Side-chain replacements in a minibinder against a bacterial DUF2288 protein

The site on this bacterial DUF2288 domain-containing protein posed a mixed chemical problem. A binder had to cover nonpolar and aromatic side chains while also satisfying nearby backbone groups, histidines and aspartates, which are costly to remove from water without a new partner.

Target sequence: MPEDREALLRKEYHSQTARINWHDLQTYYAHGNAISVGSDLNLVEVAVQLGLDNTDQFQQWIADGQIASVHDDQALVWYEVNQELWAVVAPPWLLVQQRT

Starting minibinder, 79 residues: SKKEESLKQQKEVIEEIKEFIETLEENGGDEKVIKELEKKSREISRLIAEIQQKGNPTPEFAKYVVKHMRASGRLMALQ

Backbone model:
Amino acid sequence: MPEDREALLRKEYHSQTARINWHDLQTYYAHGNAISVGSDLNLVEVAVQLGLDNTDQFQQWIADGQIASVHDDQALVWYEVNQELWAVVAPPWLLVQQRT
Amino acid sequence: SKKEESLKQQKEVIEEIKEFIETLEENGGDEKVIKELEKKSREISRLIAEIQQKGNPTPEFAKYVVKHMRASGRLMALQ
């Protein structure tokens, strides 16, 4: 049963993942719902763990600096260049990742 | 020191998160309170981002960031 739910979430978020310009994502940031995901993490896996309510994993990623709320300075830079980001929507959250 | 300043900020934001959660639990049926909580949630998120940008989130702070995320999700569902 948990494996079935995890597999469904992974399929959903994998199919949803897209490169989107910051201009189309700014509303999530304005509402405080934009989360930056570190480049060392798999964006789909983060979305899956959020959907599974894996509190311990998120606490660890936050403590390690791999997950953070999008800061105003970062949002300004992304606005100025209309940064293209990998994005997944896990309502009410927007997960974004700038890959190198 | 910068570490001492960061730890003080983290404790202050933890208290803000506790107050946010308590208010939401006690007043989740009041539309005026919900609107004020939306503003508060965005301000808390800004403060969290400021702390995370500076680095060194403690495990206790990270725990409350997750609690805030869950409470903010519940707040959004009330609308």
């Amino acid at each position: 049963m948990p494996e079935d739910r995890e597999a469904l979430l992974r399929k959903e978020y994998h199919s949803q993942t897209a490169r989107i310009n910051w201009h189309d994502l700014q509303t999530y940031y304005a509402h405080g719902n934009a989360i930056s995901v570190g480049s060392d993490l798999n964006l789909v896996e983060v979305a899956v763990q959020l959907g599974l309510d894996n509190t311990d994993q998120f606490q660890q990623w936050i403590a390690d600096g791999q997950i953070a709320s999008v800061h105003d300075d970062q949002a300004l830079v992304w606005y100025e260049v209309n940064q293209e980001l990998w994005a997944v929507v896990a309502p009410p959250w927007l997960l974004v990742q700038q890959r190198t | 020191s910068k570490k001492e300043e960061s730890l003080k900020q983290q404790k202050e934001v933890i208290e803000e998160i506790k107050e946010f959660i308590e208010t939401l639990e006690e007043n989740g049926g009041d539309e005026k309170v919900i609107k004020e909580l939306e503003k508060k949630s965005r301000e808390i998120s800004r403060l969290i981002a400021e702390i995370q940008q500076k680095g060194n989130p403690t495990p206790e702070f990270a725990k409350y960031v997750v609690k805030h995320m869950r409470a903010s999700g519940r707040l959004m569902a009330l609308q």

In the starting model, binder helix 2 met the target's I67 to D72 stretch and its H31, while helix 3 covered target F58, I62 and W93. Each trial made a replacement in the parent sequence, meaning the best design up to that point. All structures and outcomes came from computational prediction, and none was measured.

1. The predicted outcome of Q52->F was a less stable complex. In binder helix 2, Q52 had hydrogen-bonded to the backbone of target I67 and S69 and rested against A68, whereas the variant could not be placed reliably. A phenylalanine side chain cannot make those bonds, which probably accounted for the loss.

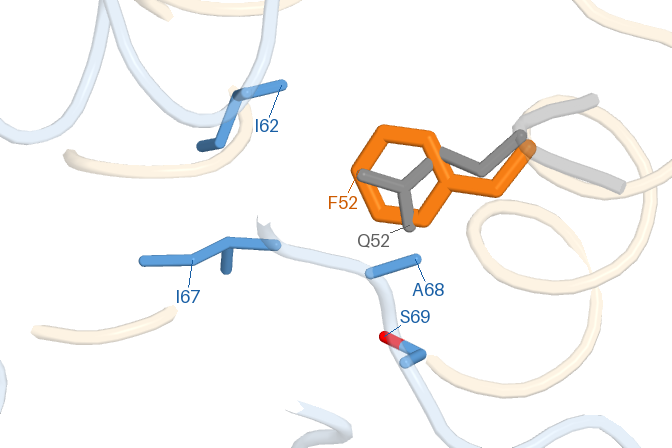
Binder Q52->F with target I62, I67, A68 and S69, showing the old side chain in gray, the new one in orange and target residues in blue. Dashes in these pictures mark polar contacts in a single prediction; the description keeps to bonds found in a majority of the models.

2. What Q52->D did to predicted binding was weaken it greatly. No dependable binding geometry emerged. Aspartate is polar, but it is shorter than glutamine and has no side-chain donor for a backbone carbonyl, so polarity alone seemed insufficient beside the target strand.

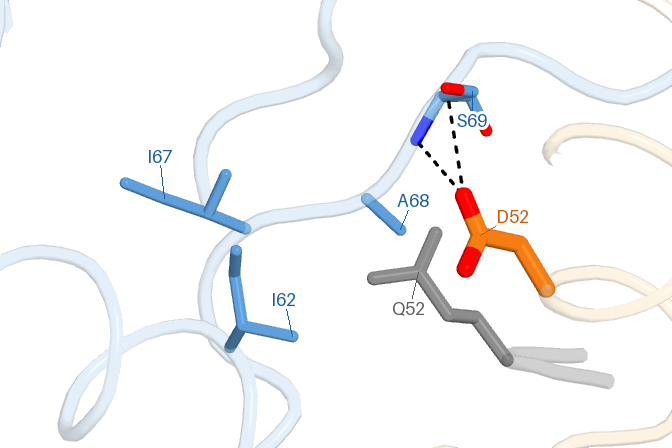
Binder Q52->D with target I62, I67, A68 and S69.

3. A49->H left the design a much weaker binder in the prediction. The methyl group of A49, in helix 2, had fitted against target S69 and H71, and with histidine the docking became uncertain. The ring was probably too large for so close an approach.

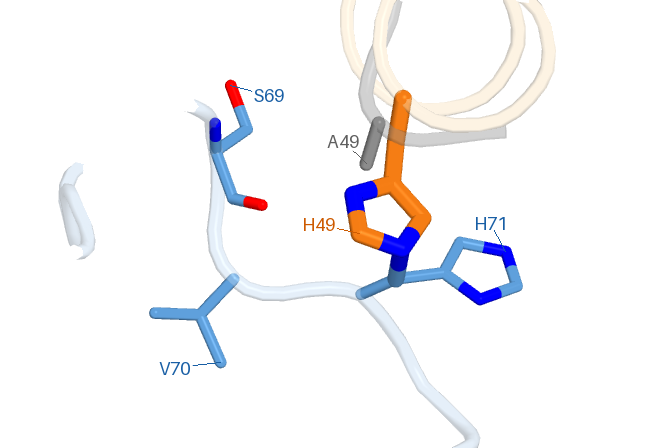
Binder A49->H beside target S69, V70 and H71.

4. When I48->Y was introduced, modelled binding weakened. I48, in binder helix 2, had only grazed target S69, and the variant had no trustworthy placement. So marginal a contact did not explain the result.

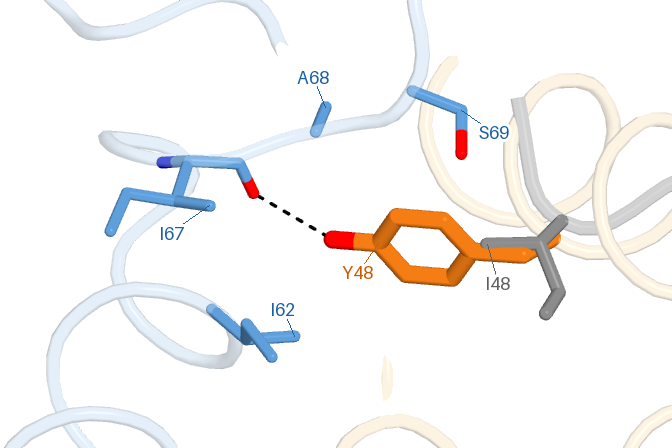
Binder I48->Y near target I62, I67, A68 and S69.

5. As a result of A49->S, predicted affinity was lost. The alanine's fit against target S69 and H71 gave way to an uncertain complex. Serine adds little volume, so the cost may have come from burying a hydroxyl or from its lower preference for helices.

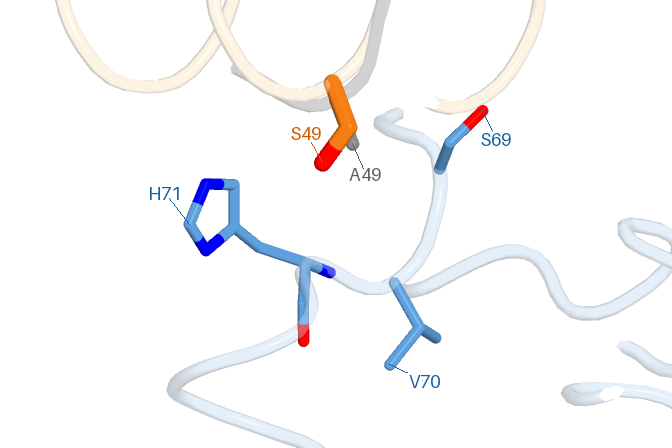
Binder A49->S beside target S69, V70 and H71.

6. The Q53->Y variant looked like a large step backward in the model. Q53, in binder helix 2, had lain against target H71 and hydrogen-bonded to it. The variant could not be docked with confidence, perhaps because a rigid aromatic ring did not fit where a flexible chain had.

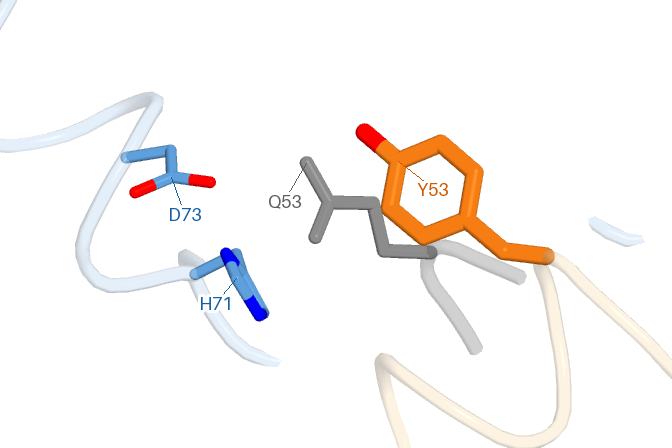
Binder Q53->Y with target H71 and D73.

7. The computed outcome of P57->V was a far more stable complex. P57, in the binder loop between helices 2 and 3, had rested on target A63, while valine only brushed target I62 and A63. These contacts did not explain the gain, although removing proline's backbone constraint may have let the helices settle better. The V57 variant became the parent sequence.

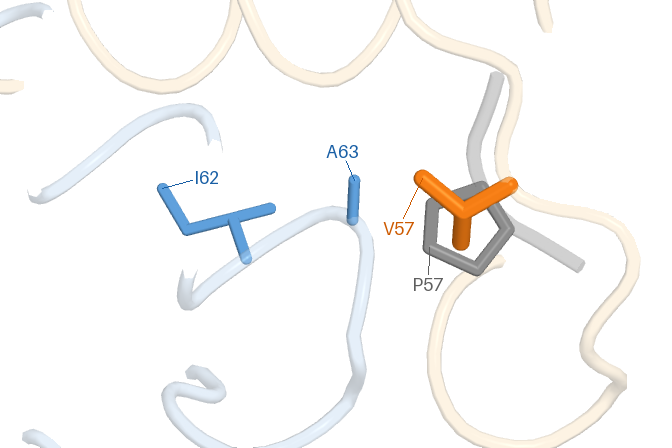
Binder P57->V near target I62 and A63.

8. What I48->Y did to predicted binding, now alongside V57, was weaken it sharply. Like isoleucine, the tyrosine scarcely reached target S69, but the binder shifted on the target. The larger ring may have disturbed the seating of helix 2 while offering nothing in return.

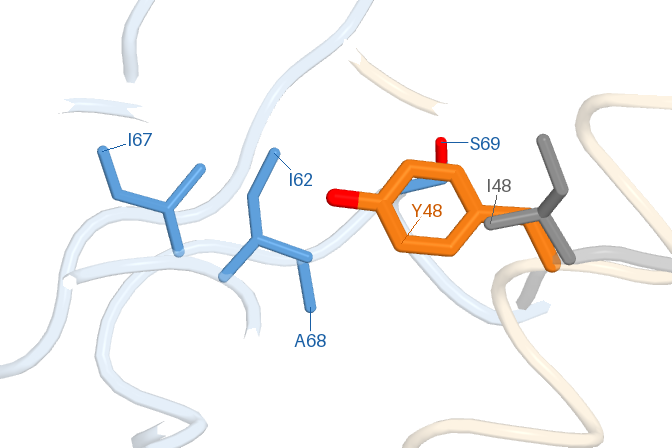
Binder I48->Y with target I62, I67, A68 and S69.

9. Q53->M left the design an about equally good binder, as modelled. Methionine kept the packing against target H71 and gave up the hydrogen bond, which suggested that this bond contributed little. The parent sequence retained Q53.

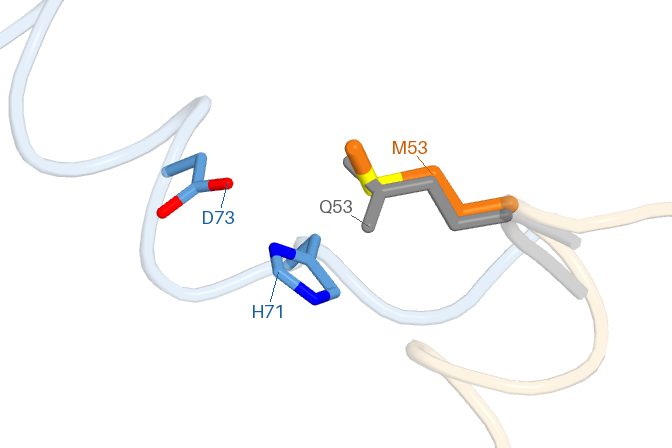
Binder Q53->M with target H71 and D73.

10. When M76->Q was introduced, predicted binding improved. In the parent sequence, M76 of helix 3 had lain against target N33 and P92. Glutamine kept the P92 contact and hydrogen-bonded to N33, so an amide of similar length apparently suited this partly polar spot. Q76 joined V57 in the parent sequence.

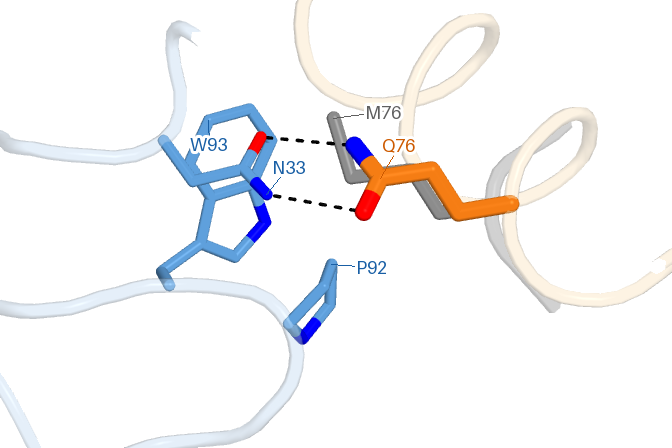
Binder M76->Q beside target N33, P92 and W93.

11. As a result of Q53->K, computed affinity was neither clearly gained nor lost. Lysine still leaned on target H71 and traded the hydrogen bond for a salt bridge with target D73. The cost of desolvating the charges may have offset their attraction. The replacement was not carried forward.

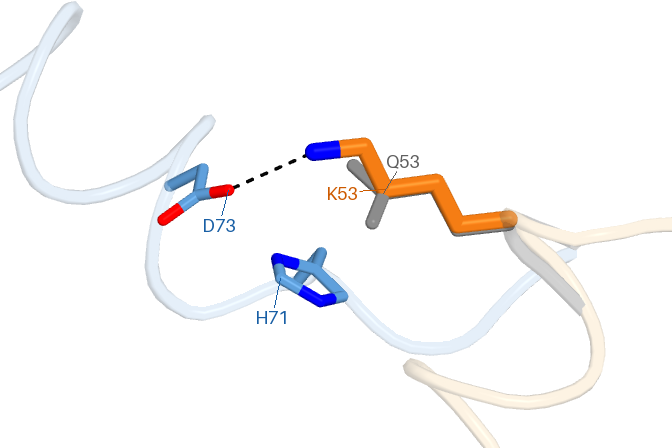
Binder Q53->K with target H71 and D73.

12. The A62->K variant looked like a major setback in the prediction. A62, in binder helix 3, had nestled among Q59, I62 and A63 of a target helix, and the lysine variant found no convincing binding mode. A long, charged chain probably could not occupy a space suited to a methyl group.

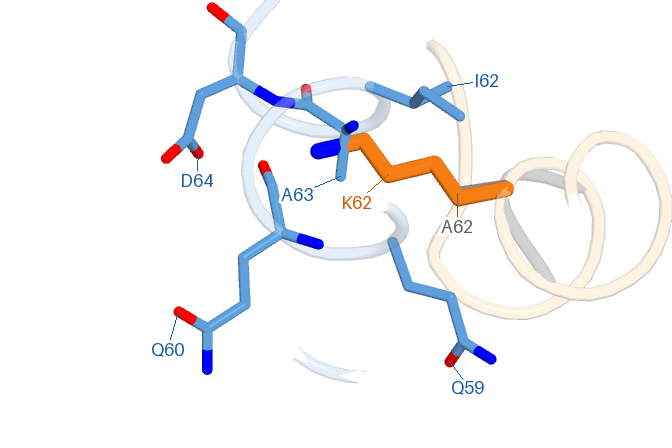
Binder A62->K, laid onto the earlier design's pose, with target Q59, Q60, I62, A63 and D64.

13. The predicted outcome of S45->Y was a strongly destabilized complex. S45, in binder helix 2, had made only glancing contact with target G32 and S69, whereas tyrosine pressed against target G32 and W93. The added packing did not account for the loss, though the ring may have crowded the target loop.

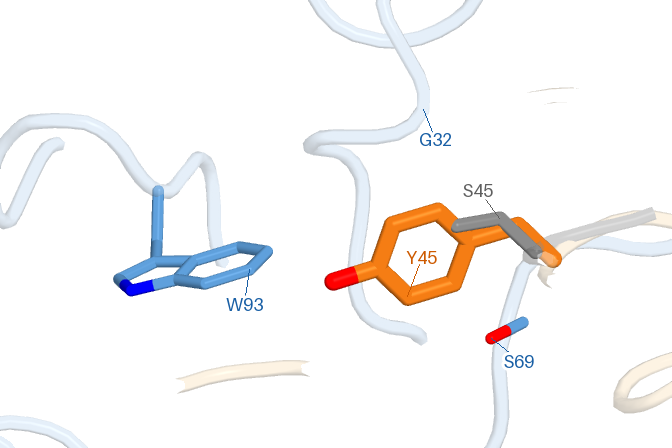
Binder S45->Y near target G32, S69 and W93.

14. What R70->L did to modelled binding was weaken it severely. R70, in binder helix 3, had formed a salt bridge with target D53 and touched target T55. With leucine the binder's placement was unresolved, plausibly because a short, neutral chain left the aspartate without its partner.

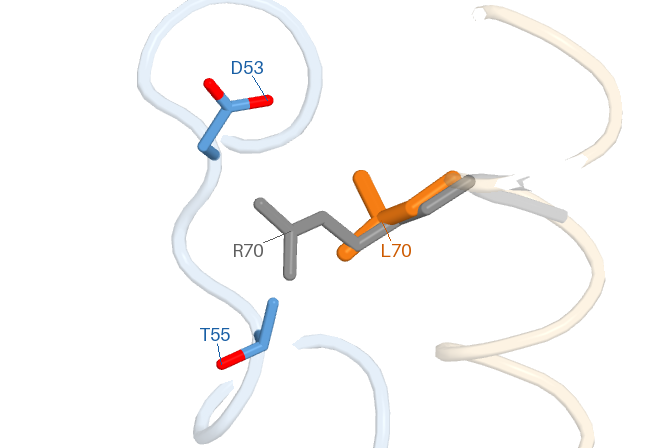
Binder R70->L with target D53 and T55.

15. A49->N left the design a far weaker predicted binder. Asparagine kept contact with target H71 but lost target S69, and the effects spread. Binder Q52 lost its hydrogen bond to the backbone of target S69 and gained one to that of target I62. Binder V57 settled onto target A63, while binder R42 and Q76 parted from target H31 and P92, respectively. A modest increase in size thus appeared to rearrange much of the interface.

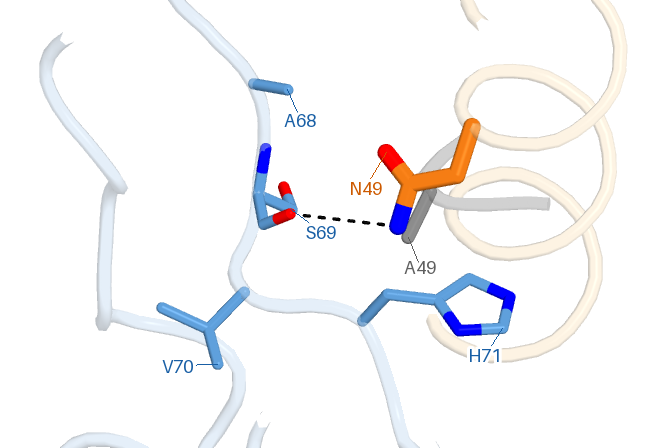
Binder A49->N beside target A68, S69, V70 and H71.

16. When G73->F was introduced, computed binding fell steeply. G73, in binder helix 3, had just skimmed target P92 and W93, and the variant yielded no reliable complex. Having no side chain may have been what allowed the helix to lie so near them.

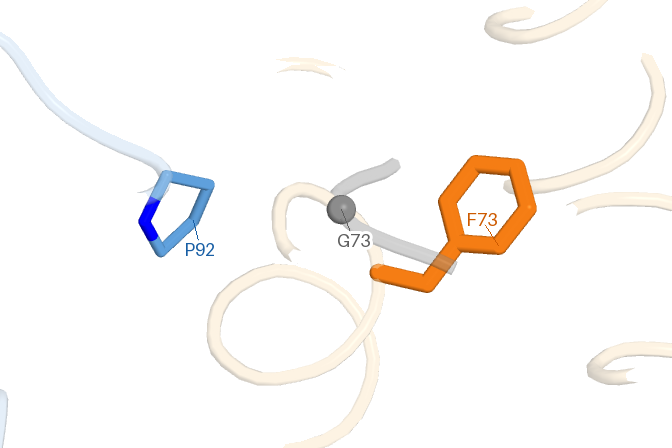
Binder G73->F near target P92.

17. As a result of S41->H, predicted affinity was gained. S41, in binder helix 2, had made no lasting contact with the target. Histidine hydrogen-bonded to the backbone of target H31 and G32 and to target N33, and it packed against target G32 and W93. Elsewhere, binder S45 gained packing and a backbone hydrogen bond with target G32, binder S72 met target W93, and binder Q76 lost its bond to target N33. The imidazole probably suited this spot because it offered reach, polar nitrogens and a flat face together. H41 entered the parent sequence.

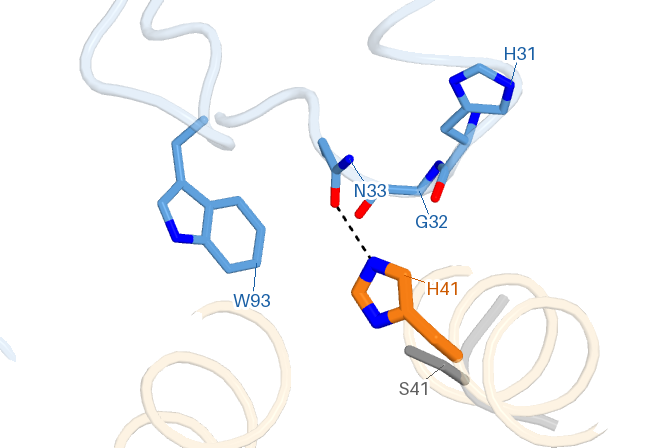
Binder S41->H with target H31, G32, N33 and W93.

18. The K63->L variant looked like a long step backward in the model. K63, in binder helix 3, had lain along target Q59, and the leucine variant could not be positioned with any certainty. That contact alone did not explain so large an effect.

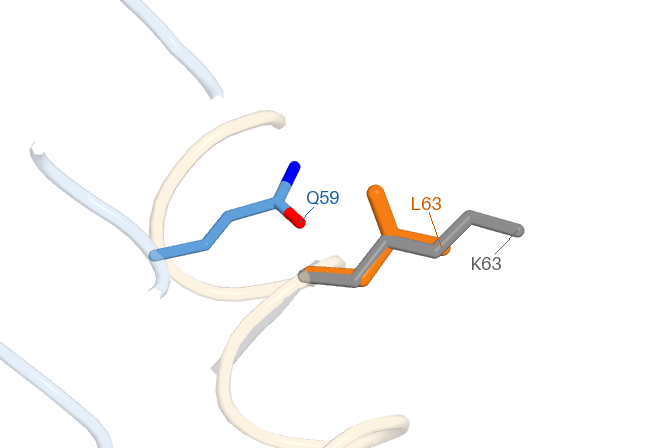
Binder K63->L, laid onto the earlier design's pose, with target Q59.

The best design of the series carried S41->H, P57->V and M76->Q. It ranked far above the start in predicted binding, and its interface was modelled with confidence.

Final sequence: SKKEESLKQQKEVIEEIKEFIETLEENGGDEKVIKELEKKHREISRLIAEIQQKGNVTPEFAKYVVKHMRASGRLQALQ

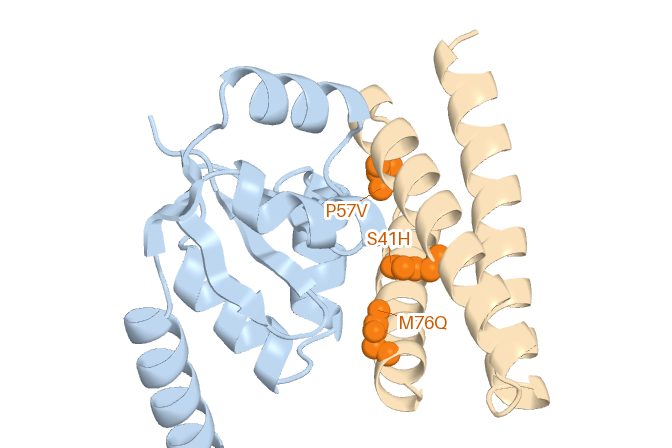
The whole final complex, with the target in pale blue, the binder in pale orange and the side chains that differ from the start as orange spheres.

Taken together, the predictions favored a binder whose helix 2 hydrogen-bonded to the target's backbone, with histidine at position 41 facing the target's H31 to N33 stretch and glutamine at 52 facing its I67 to S69 strand. Between them, binder position 49 favored alanine over serine, asparagine or histidine. Binder position 53 was more permissive, with flexible glutamine, methionine and lysine faring about equally.

On helix 3, the favored design had a small alanine at 62, lysine at 63, arginine at 70 to pair with target D53, and glutamine at 76 beside target P92. Binder V65, V66 and M69 covered the nonpolar surface formed by target I35, F58, I62 and W93, although no trial tested them. In the binder's connecting loop, valine was much preferred to proline at 57.

The predictions disfavored aromatic replacements at binder positions 45, 48, 52, 53 and 73, aspartate at 52, lysine at 62, and leucine in place of the basic residues at 63 and 70. Overall, they favored small side chains where the helices approached the target closely, and longer polar ones where a backbone group or polar side chain lay within reach.